The target is a putative secreted protein from hard ticks (Ixodidae), and the sequence used here may be just one domain of it. Its binding site is a broad, mostly helical surface, with leucines and aromatic residues among charged side chains. The binder is a 64-residue miniprotein with three helices.

Target sequence: MRRQRLSLHLLLLNFLTEHLDGEVQKCKELLPDLSGKKDKVAAVGLRYGLRCAREVDPDISIPDIRERRCKTNDPQDFPRKFYQCWNRLLDTDELLTRVGFSGEELESFRAAAKCVNNVIEKTFDEQ

Starting binder: MDDLDDINPIEDFKAFLKYLVDKFKKSKKKGGTSKDAQKFFLSVIAFAALIDDELKEFLKELLQ

Structure prediction before any mutation:
Amino acid sequence: MRRQRLSLHLLLLNFLTEHLDGEVQKCKELLPDLSGKKDKVAAVGLRYGLRCAREVDPDISIPDIRERRCKTNDPQDFPRKFYQCWNRLLDTDELLTRVGFSGEELESFRAAAKCVNNVIEKTFDEQ
Amino acid sequence: MDDLDDINPIEDFKAFLKYLVDKFKKSKKKGGTSKDAQKFFLSVIAFAALIDDELKEFLKELLQ
């Protein structure tokens, strides 16, 4: 066996890479065809991300994010509140319907998003 | 005000991912990494990886 020195950095990277390249890739099979829609989906994701960040840090703006400016200390509970808000918006918010999906395509996209959420929940529930 | 009127969706989403990495690092410094911190970080990066392979590869480089 070749002995490899493991840094904390490498352990975190291996953890994230395993989920991105494994279980999340299976969830992509549920996606509708995204050809021509990726910019709109990314824009919706950004709007949801900004709304959820602002529930906890109300002064955050896109220019602040672009320049990586920190305006305030992060409140306690930022990760939990963001995660709950993010999943709620992906599952229910109407802005996602404006991407141009049919009703069946929207259902498929939300199924893919729920598939990802289940991977995350299962990973942390088994600990 | 909705400041999303003047966005570049992919580039601004990359900027948002960098912002979330900073939040993850701050959460880690305040008492280690909690399940909630890992979940929020993973939920947004998994969304990016779900919709665009370029964003997935950007994330892998960002996390090195």

All structures and binding changes here are computed, not observed in an experiment. Each variant is built on the baseline, meaning the best design so far, and compared with it.

## Variant 1: F16M+K18N+K23V+K56E

With F16M+K18N+K23V+K56E, predicted affinity stays about level, so the starting design remains the baseline. M16 keeps most of the phenylalanine's neighbors but loses the target's F82, while N18 still lies against target R68. V23 gives up salt bridges to target D57 and D74 and touches C70. Reversing the charge at binder position 56 switches its partner from target D21 to K28. Gains and losses may cancel.

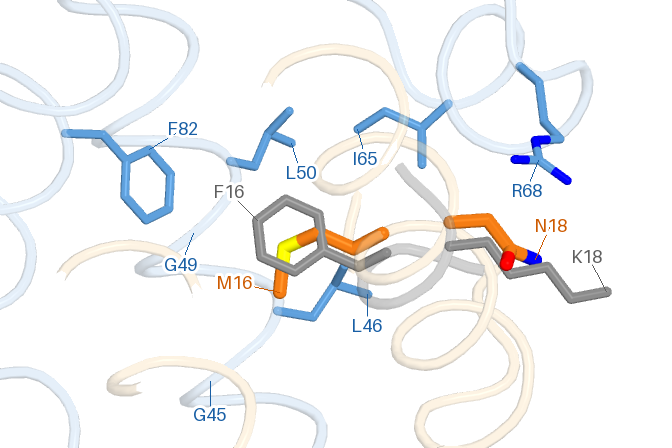
F16M and K18N near target L46, I65, R68 and F82, with old side chains in gray, new ones in orange and target residues in blue. Throughout, dashed lines are the polar contacts of just the one model drawn; a bond that most other predictions lack is treated as absent in the text.

## Variant 2: K28A+K56R

K28A+K56R is predicted to bind more tightly and becomes the baseline. Binder position 28 only grazes the target as either lysine or alanine. R56 rests against target Q25, whereas the lysine paired with D21. Elsewhere, the binder's F13 reaches target A42 and its Y19 gains a hydrogen bond to D57. Those shifts may help, but neither change can be credited alone.

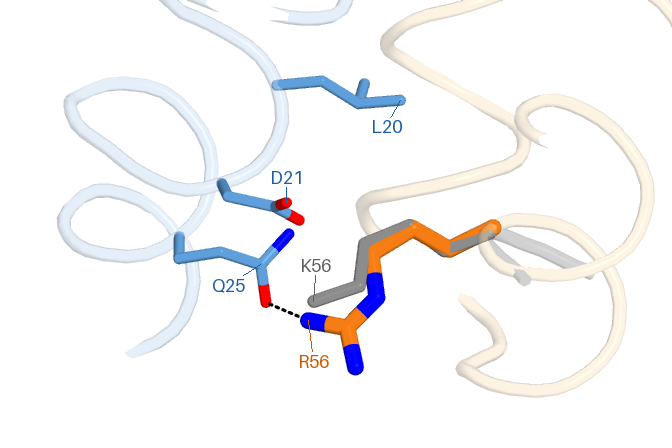
K56R beside target L20, D21 and Q25.

## Variant 3: Y19W

Y19W underperforms in silico and is dropped. The tyrosine in helix 1 sits against target A53, I60 and I65 and hydrogen bonds to D57. Tryptophan keeps the nonpolar neighbors, adds R68 and F78, and bonds to the backbone of R69 instead. The binder's K23 also loses its salt bridge to D57. The larger ring touches more of the target but may fit it less comfortably.

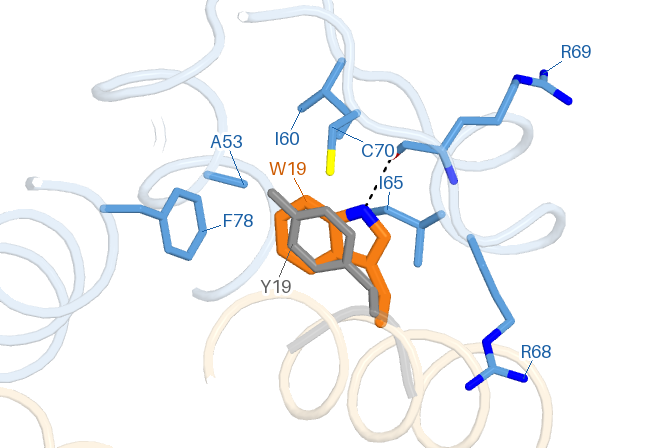
Y19W among target A53, I60, I65, R68, R69 and F78.

## Variant 4: K39V+F40Y

Predicted affinity falls with K39V+F40Y, and the baseline stands. In helix 2, lysine lays its long chain against target Y83, I120 and F124 and pairs its charge with E121. Valine loses both Y83 and the salt bridge. Y40 trades target F82 for R80, and farther along the helix, the binder's F47 loses G45 and W86. Either change could be loosening this helix's fit.

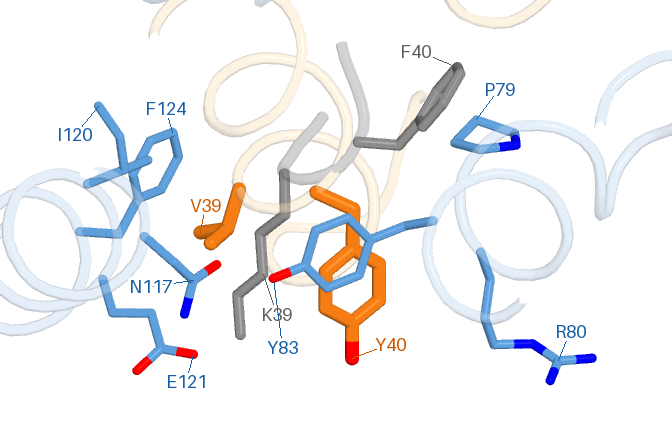
K39V and F40Y near target R80, Y83, I120, E121 and F124.

## Variant 5: F24Y

F24Y leaves predicted binding essentially unchanged and is not adopted. The phenylalanine has no stable contact with the target, while tyrosine touches H9 and L13 and hydrogen bonds to the backbone of H9. A hydroxyl gives up bonds to water when it finds a protein partner, which may be why the new contacts bring no clear gain.

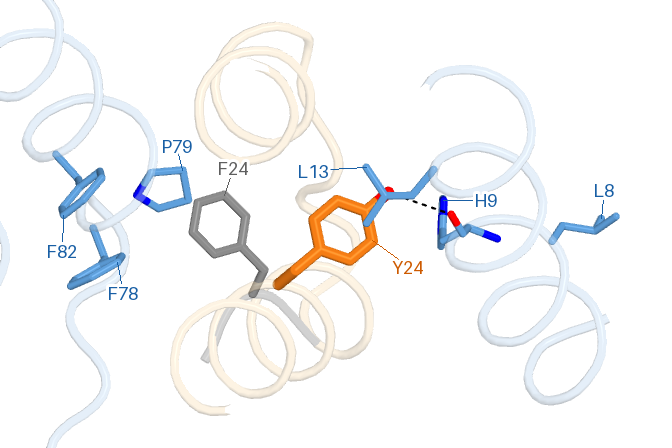
F24Y with target L8, H9 and L13 nearby.

## Variant 6: K26D

K26D is predicted to destabilize the complex, so the baseline keeps its lysine. That side chain only brushes target C70 and N73, and aspartate makes no lasting contact. The binder's K23, a turn away, loses its salt bridge to target D57. Perhaps the new negative charge draws K23 away, though the direct contacts explain little.

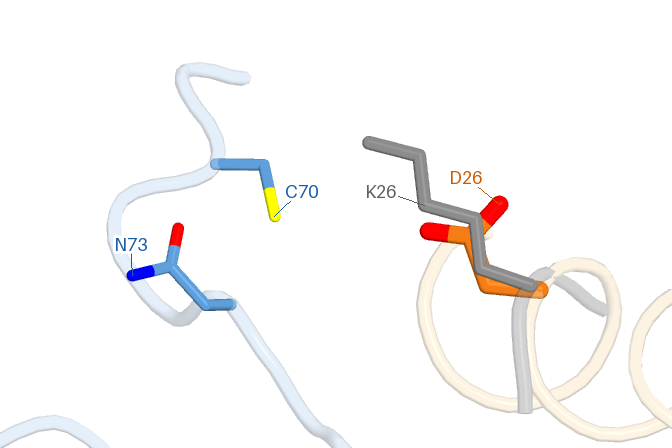
K26D next to target C70 and N73.

## Variant 7: K23M+F24Y+K26D+F40M

Together, K23M+F24Y+K26D+F40M outperform the baseline in silico, and all four are carried forward. M23 replaces the salt bridge to target D57 with packing against C70 and T72, while keeping F78. M40 shifts from target F82 and Y83 to F78, P79 and F82. Y24 again bonds to the backbone of target H9, and D26 skims T72 and P75.

On their own, F24Y is neutral and K26D is unfavorable. That points to the flexible, nonpolar methionines, or to the combination, without singling out either one. With K23 gone, D26 also has no salt bridge there to disturb.

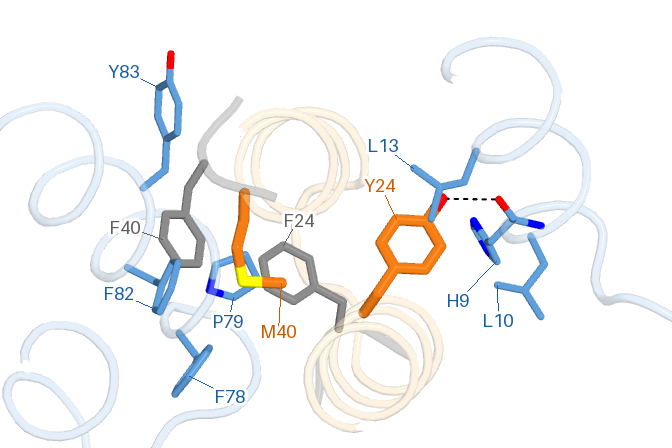
F40M and F24Y with target H9, L10, L13, F78, P79 and F82.

## Variant 8: A37V+D53T+R56E+Q64H

A37V+D53T+R56E+Q64H is predicted to bind more weakly and is set aside. V37 touches target P79 just as alanine does, and binder position 64 stays peripheral. The main difference is in helix 3, where the baseline pairs D53 with target K28 and R56 with target D21. T53 makes no steady contact, and E56 takes over K28, leaving D21 without its arginine. The thinner charge network is a plausible cost.

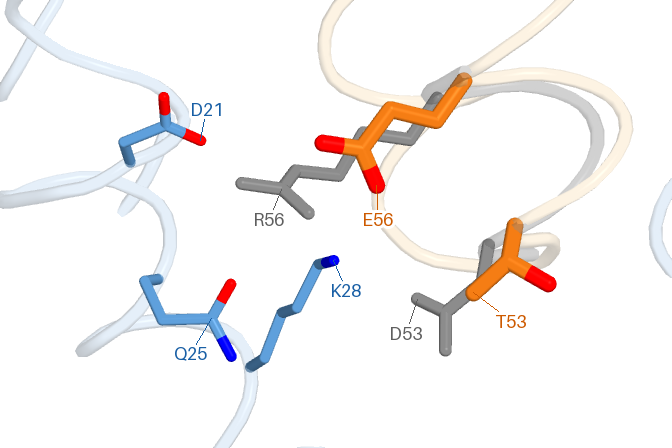
R56E and D53T facing target D21, Q25 and K28.

## Variant 9: Y19H+A46F+I51K+Q64Y

Predicted affinity falls sharply with Y19H+A46F+I51K+Q64Y, and none of it is kept. The binder's I51 nestles against target V41, A42 and F109, but lysine retains only V41 and brings a charge to a greasy patch. F46 adds considerable bulk against target T17, L20, V24, V116 and I120. H19 loses target I65, and Y64 picks up N14. The misplaced charge and possible crowding are likely suspects, though neither is tested alone.

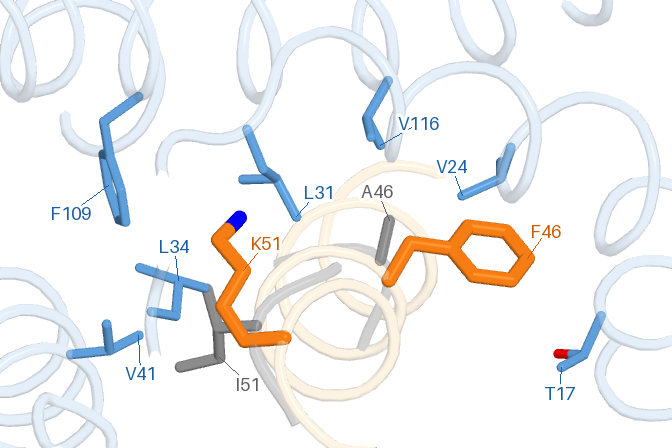
I51K and A46F among target T17, V24, V41, F109 and V116.

## Variant 10: F16W+Y19F

F16W+Y19F lowers predicted affinity, leaving the baseline in place. W16 touches the same target residues as phenylalanine (L46, G49, I65 and F82), and F19 adds I60 to the tyrosine's I65 and C70. Farther along helix 1, the binder's Y24 and A28 lose target H9. Tryptophan's bulk may nudge the helix, but the local contacts do not explain the decline.

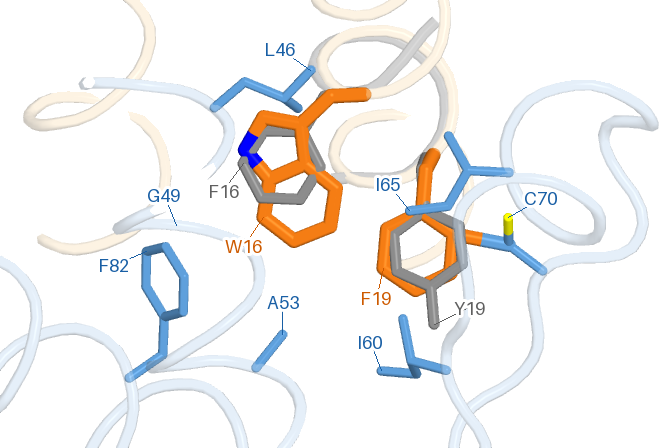
F16W and Y19F against target L46, G49, I60, I65, C70 and F82.

## Variant 11: L4E+Y24W+A37L+S43L

L4E+Y24W+A37L+S43L underperforms in silico and is discarded. In the binder's opening loop, leucine lies against target R47 and I62, whereas glutamate hardly reaches R47 despite their opposite charges. W24 loses target L10, and L37 still touches only P79. L43 extends from target Y83 to W86, N87 and I120. Meanwhile the binder's M23, S27 and K30 all lose contacts, suggesting that the larger side chains may displace the end of helix 1.

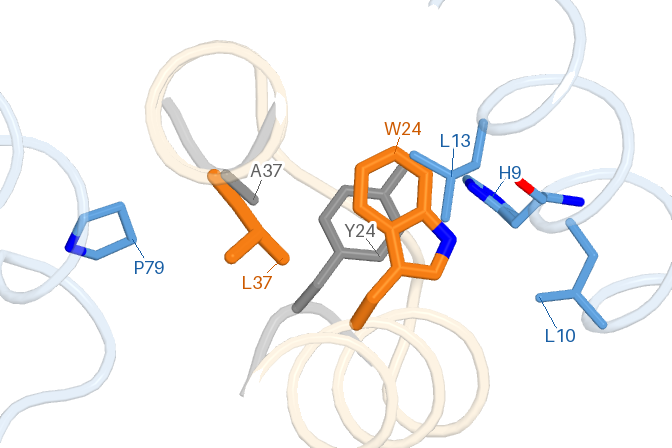
Y24W and A37L beside target H9, L10, L13 and P79.

## Variant 12: D22R+K60Q

D22R+K60Q makes little difference to predicted affinity, and the baseline holds. The binder's D22 forms a salt bridge with target R68, while arginine hydrogen bonds to that residue's backbone instead. Binder position 60 goes from brushing target D21 to no steady contact. The salt bridge appears replaceable, perhaps because the new bond compensates.

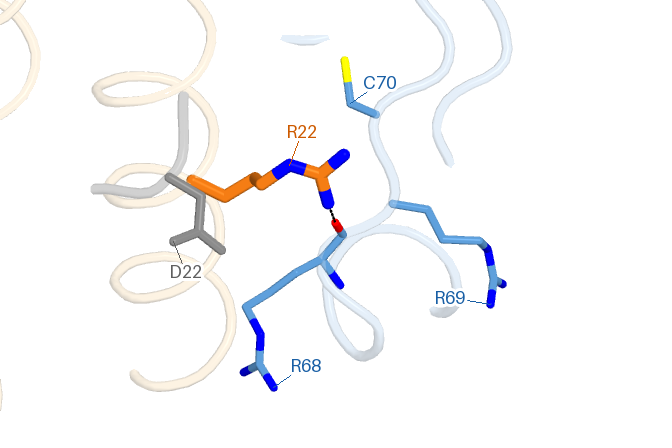
D22R alongside target R68, R69 and C70.

## Variant 13: L4M+S43A

Predicted binding is about the same for L4M+S43A, so it is not taken up. M4 preserves the leucine's contacts with target R47 and I62 and adds L46. A43 sits against target Y83, as serine does. Both swaps roughly conserve size, and the serine's hydroxyl seems dispensable.

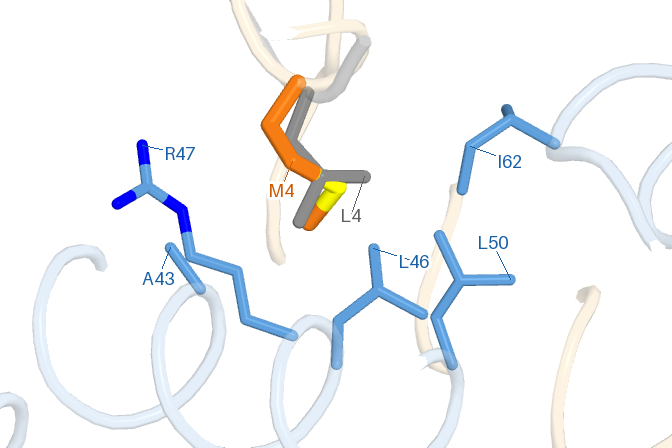
L4M near target L46, R47 and I62.

## Variant 14: K25I+S27G

K25I+S27G performs on a par with the baseline in silico and is left behind. I25 adds target H9 to the lysine's contact with L10. G27 loses the serine's hydrogen bond to the backbone of target P75, along with its packing against P79. Either these contacts matter little or the two changes offset each other.

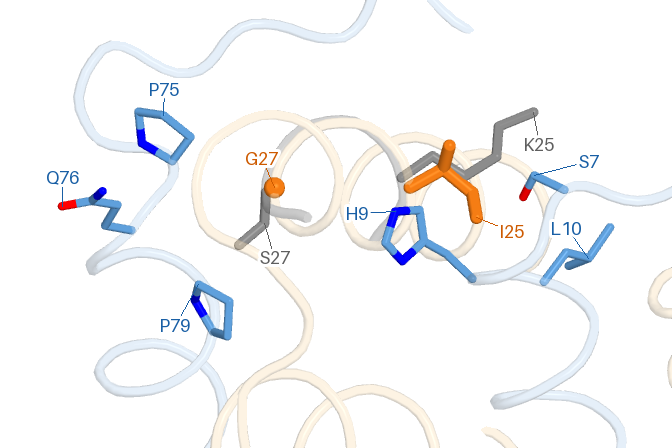
K25I and S27G with target H9, L10, P75 and P79.

## Variant 15: L63P

L63P is predicted to stabilize the complex and joins the baseline. In the binder's tail, leucine touches target L13, N14 and T17, while proline meets H9 instead. Contacts shift elsewhere too: the binder's V21 gains target L8, its Y19 gains A53 and F78, and its Y24 lets go of H9. Proline restricts the backbone, so it may let the target's N-terminal helix settle differently against the binder. The gain belongs to this change, but that mechanism is an inference.

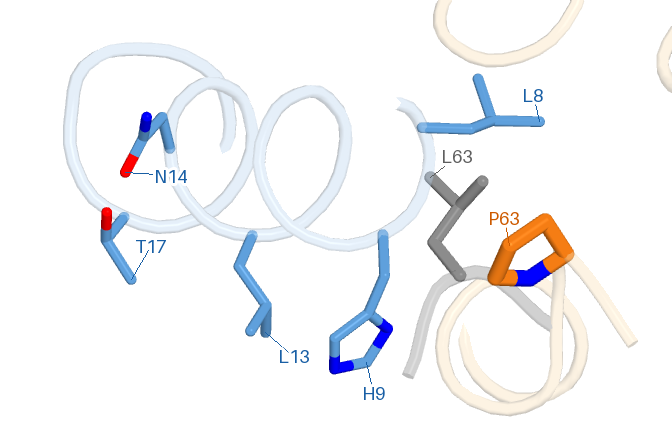
L63P near target H9, L13, N14 and T17.

## Variant 16: K29E+Q38L

K29E+Q38L is predicted to weaken binding and is not retained. Binder position 29 has no stable target contact with either charge. L38 keeps target F124 but exchanges the glutamine's L11 for L12, and the binder's Y24 also loses L11. This might disturb the seating of the target's N-terminal helix, though a longer-range effect of the charge reversal is also possible.

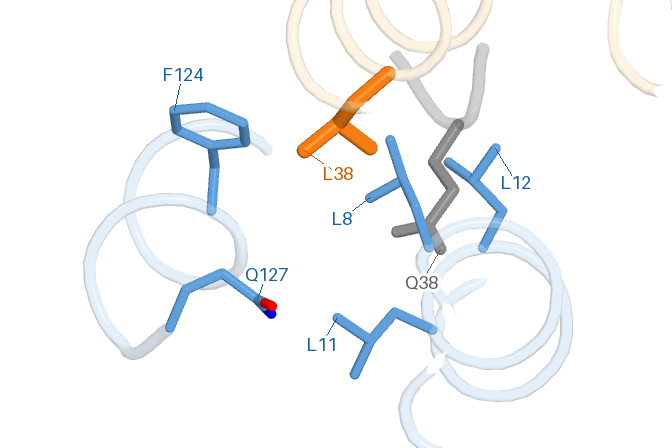
Q38L among target L11, L12 and F124.

## Variant 17: F47Q

With F47Q, predicted affinity drops steeply, so the phenylalanine stays. Its ring projects from helix 2 into a hydrophobic pocket formed by target G45, W86, L90 and F109. Glutamine loses all of these, turning toward A113 and V116 and hydrogen bonding to N117. A polar bond apparently cannot make up for leaving that pocket empty.

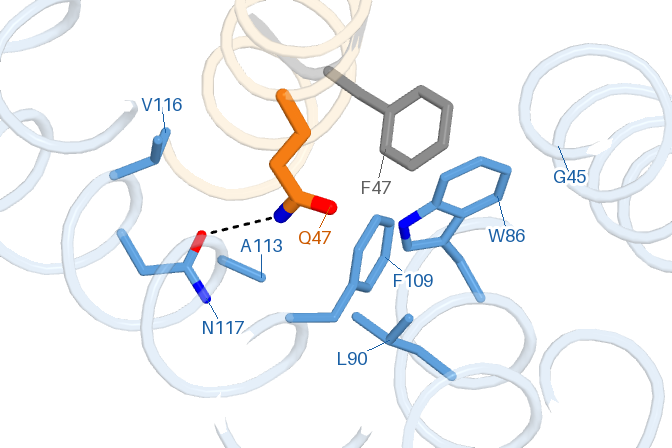
F47Q with target G45, W86, L90, F109, A113, V116 and N117.

## Variant 18: M40V+R56E

The M40V+R56E variant is predicted to bind more weakly, and neither change is kept. The shorter, branched V40 loses target F78 and gains Y83. E56 gives up the salt bridge to target D21, but pairs with K28, a like charge for the arginine, and hydrogen bonds to Q25. That looks like a fair trade, and glutamate here is also part of neutral variant 1, so the cost could lie with either change.

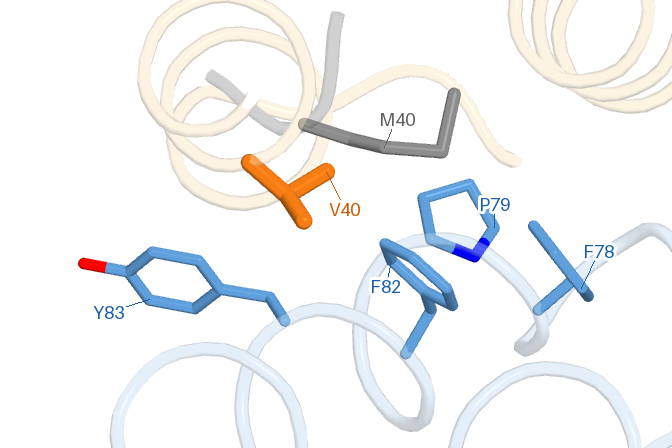
M40V against target F78, P79, F82 and Y83.

## What this target wants

The best design is variant 15, which carries K23M+F24Y+K26D+K28A+F40M+K56R+L63P. It is predicted to bind far more tightly than the starting design, with a confidently modelled interface.

Final binder: MDDLDDINPIEDFKAFLKYLVDMYKDSAKKGGTSKDAQKMFLSVIAFAALIDDELREFLKELPQ

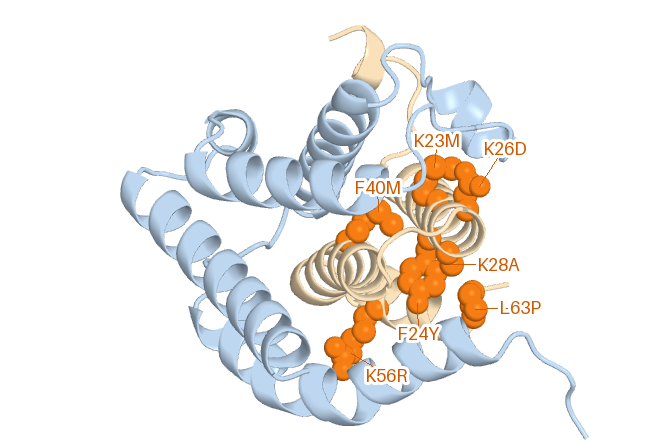
The final complex, with the target in pale blue, the binder in pale orange and side chains that differ from the start as orange spheres.

The predictions favor a hydrophobic core along binder helix 2. The clearest requirement is F47, in the pocket lined by target W86, L90 and F109. Nearby, the binder's L50 and I51 extend the nonpolar face, and its K39 combines packing with a salt bridge to target E121. In helix 1, F16 covers target L46 and G49, and Y19 lies against I65. Every variant replacing that tyrosine is predicted to fare worse, although only tryptophan is tested alone.

Around this core, the favored design has methionines at binder positions 23 and 40, both reaching target F78, and proline at 63. In helix 3, D53 and R56 complement target K28 and D21. Support for the methionines and these charges comes only from combined changes. Binder positions 22, 25, 27 and 60 look more forgiving, as do conservative swaps at 4 and 43.

The predictions argue against putting polar or charged groups into the hydrophobic patch around binder positions 47 and 51, and against enlarging side chains that already fit. Extra contacts alone are a poor guide: several variants add them with no predicted gain in affinity.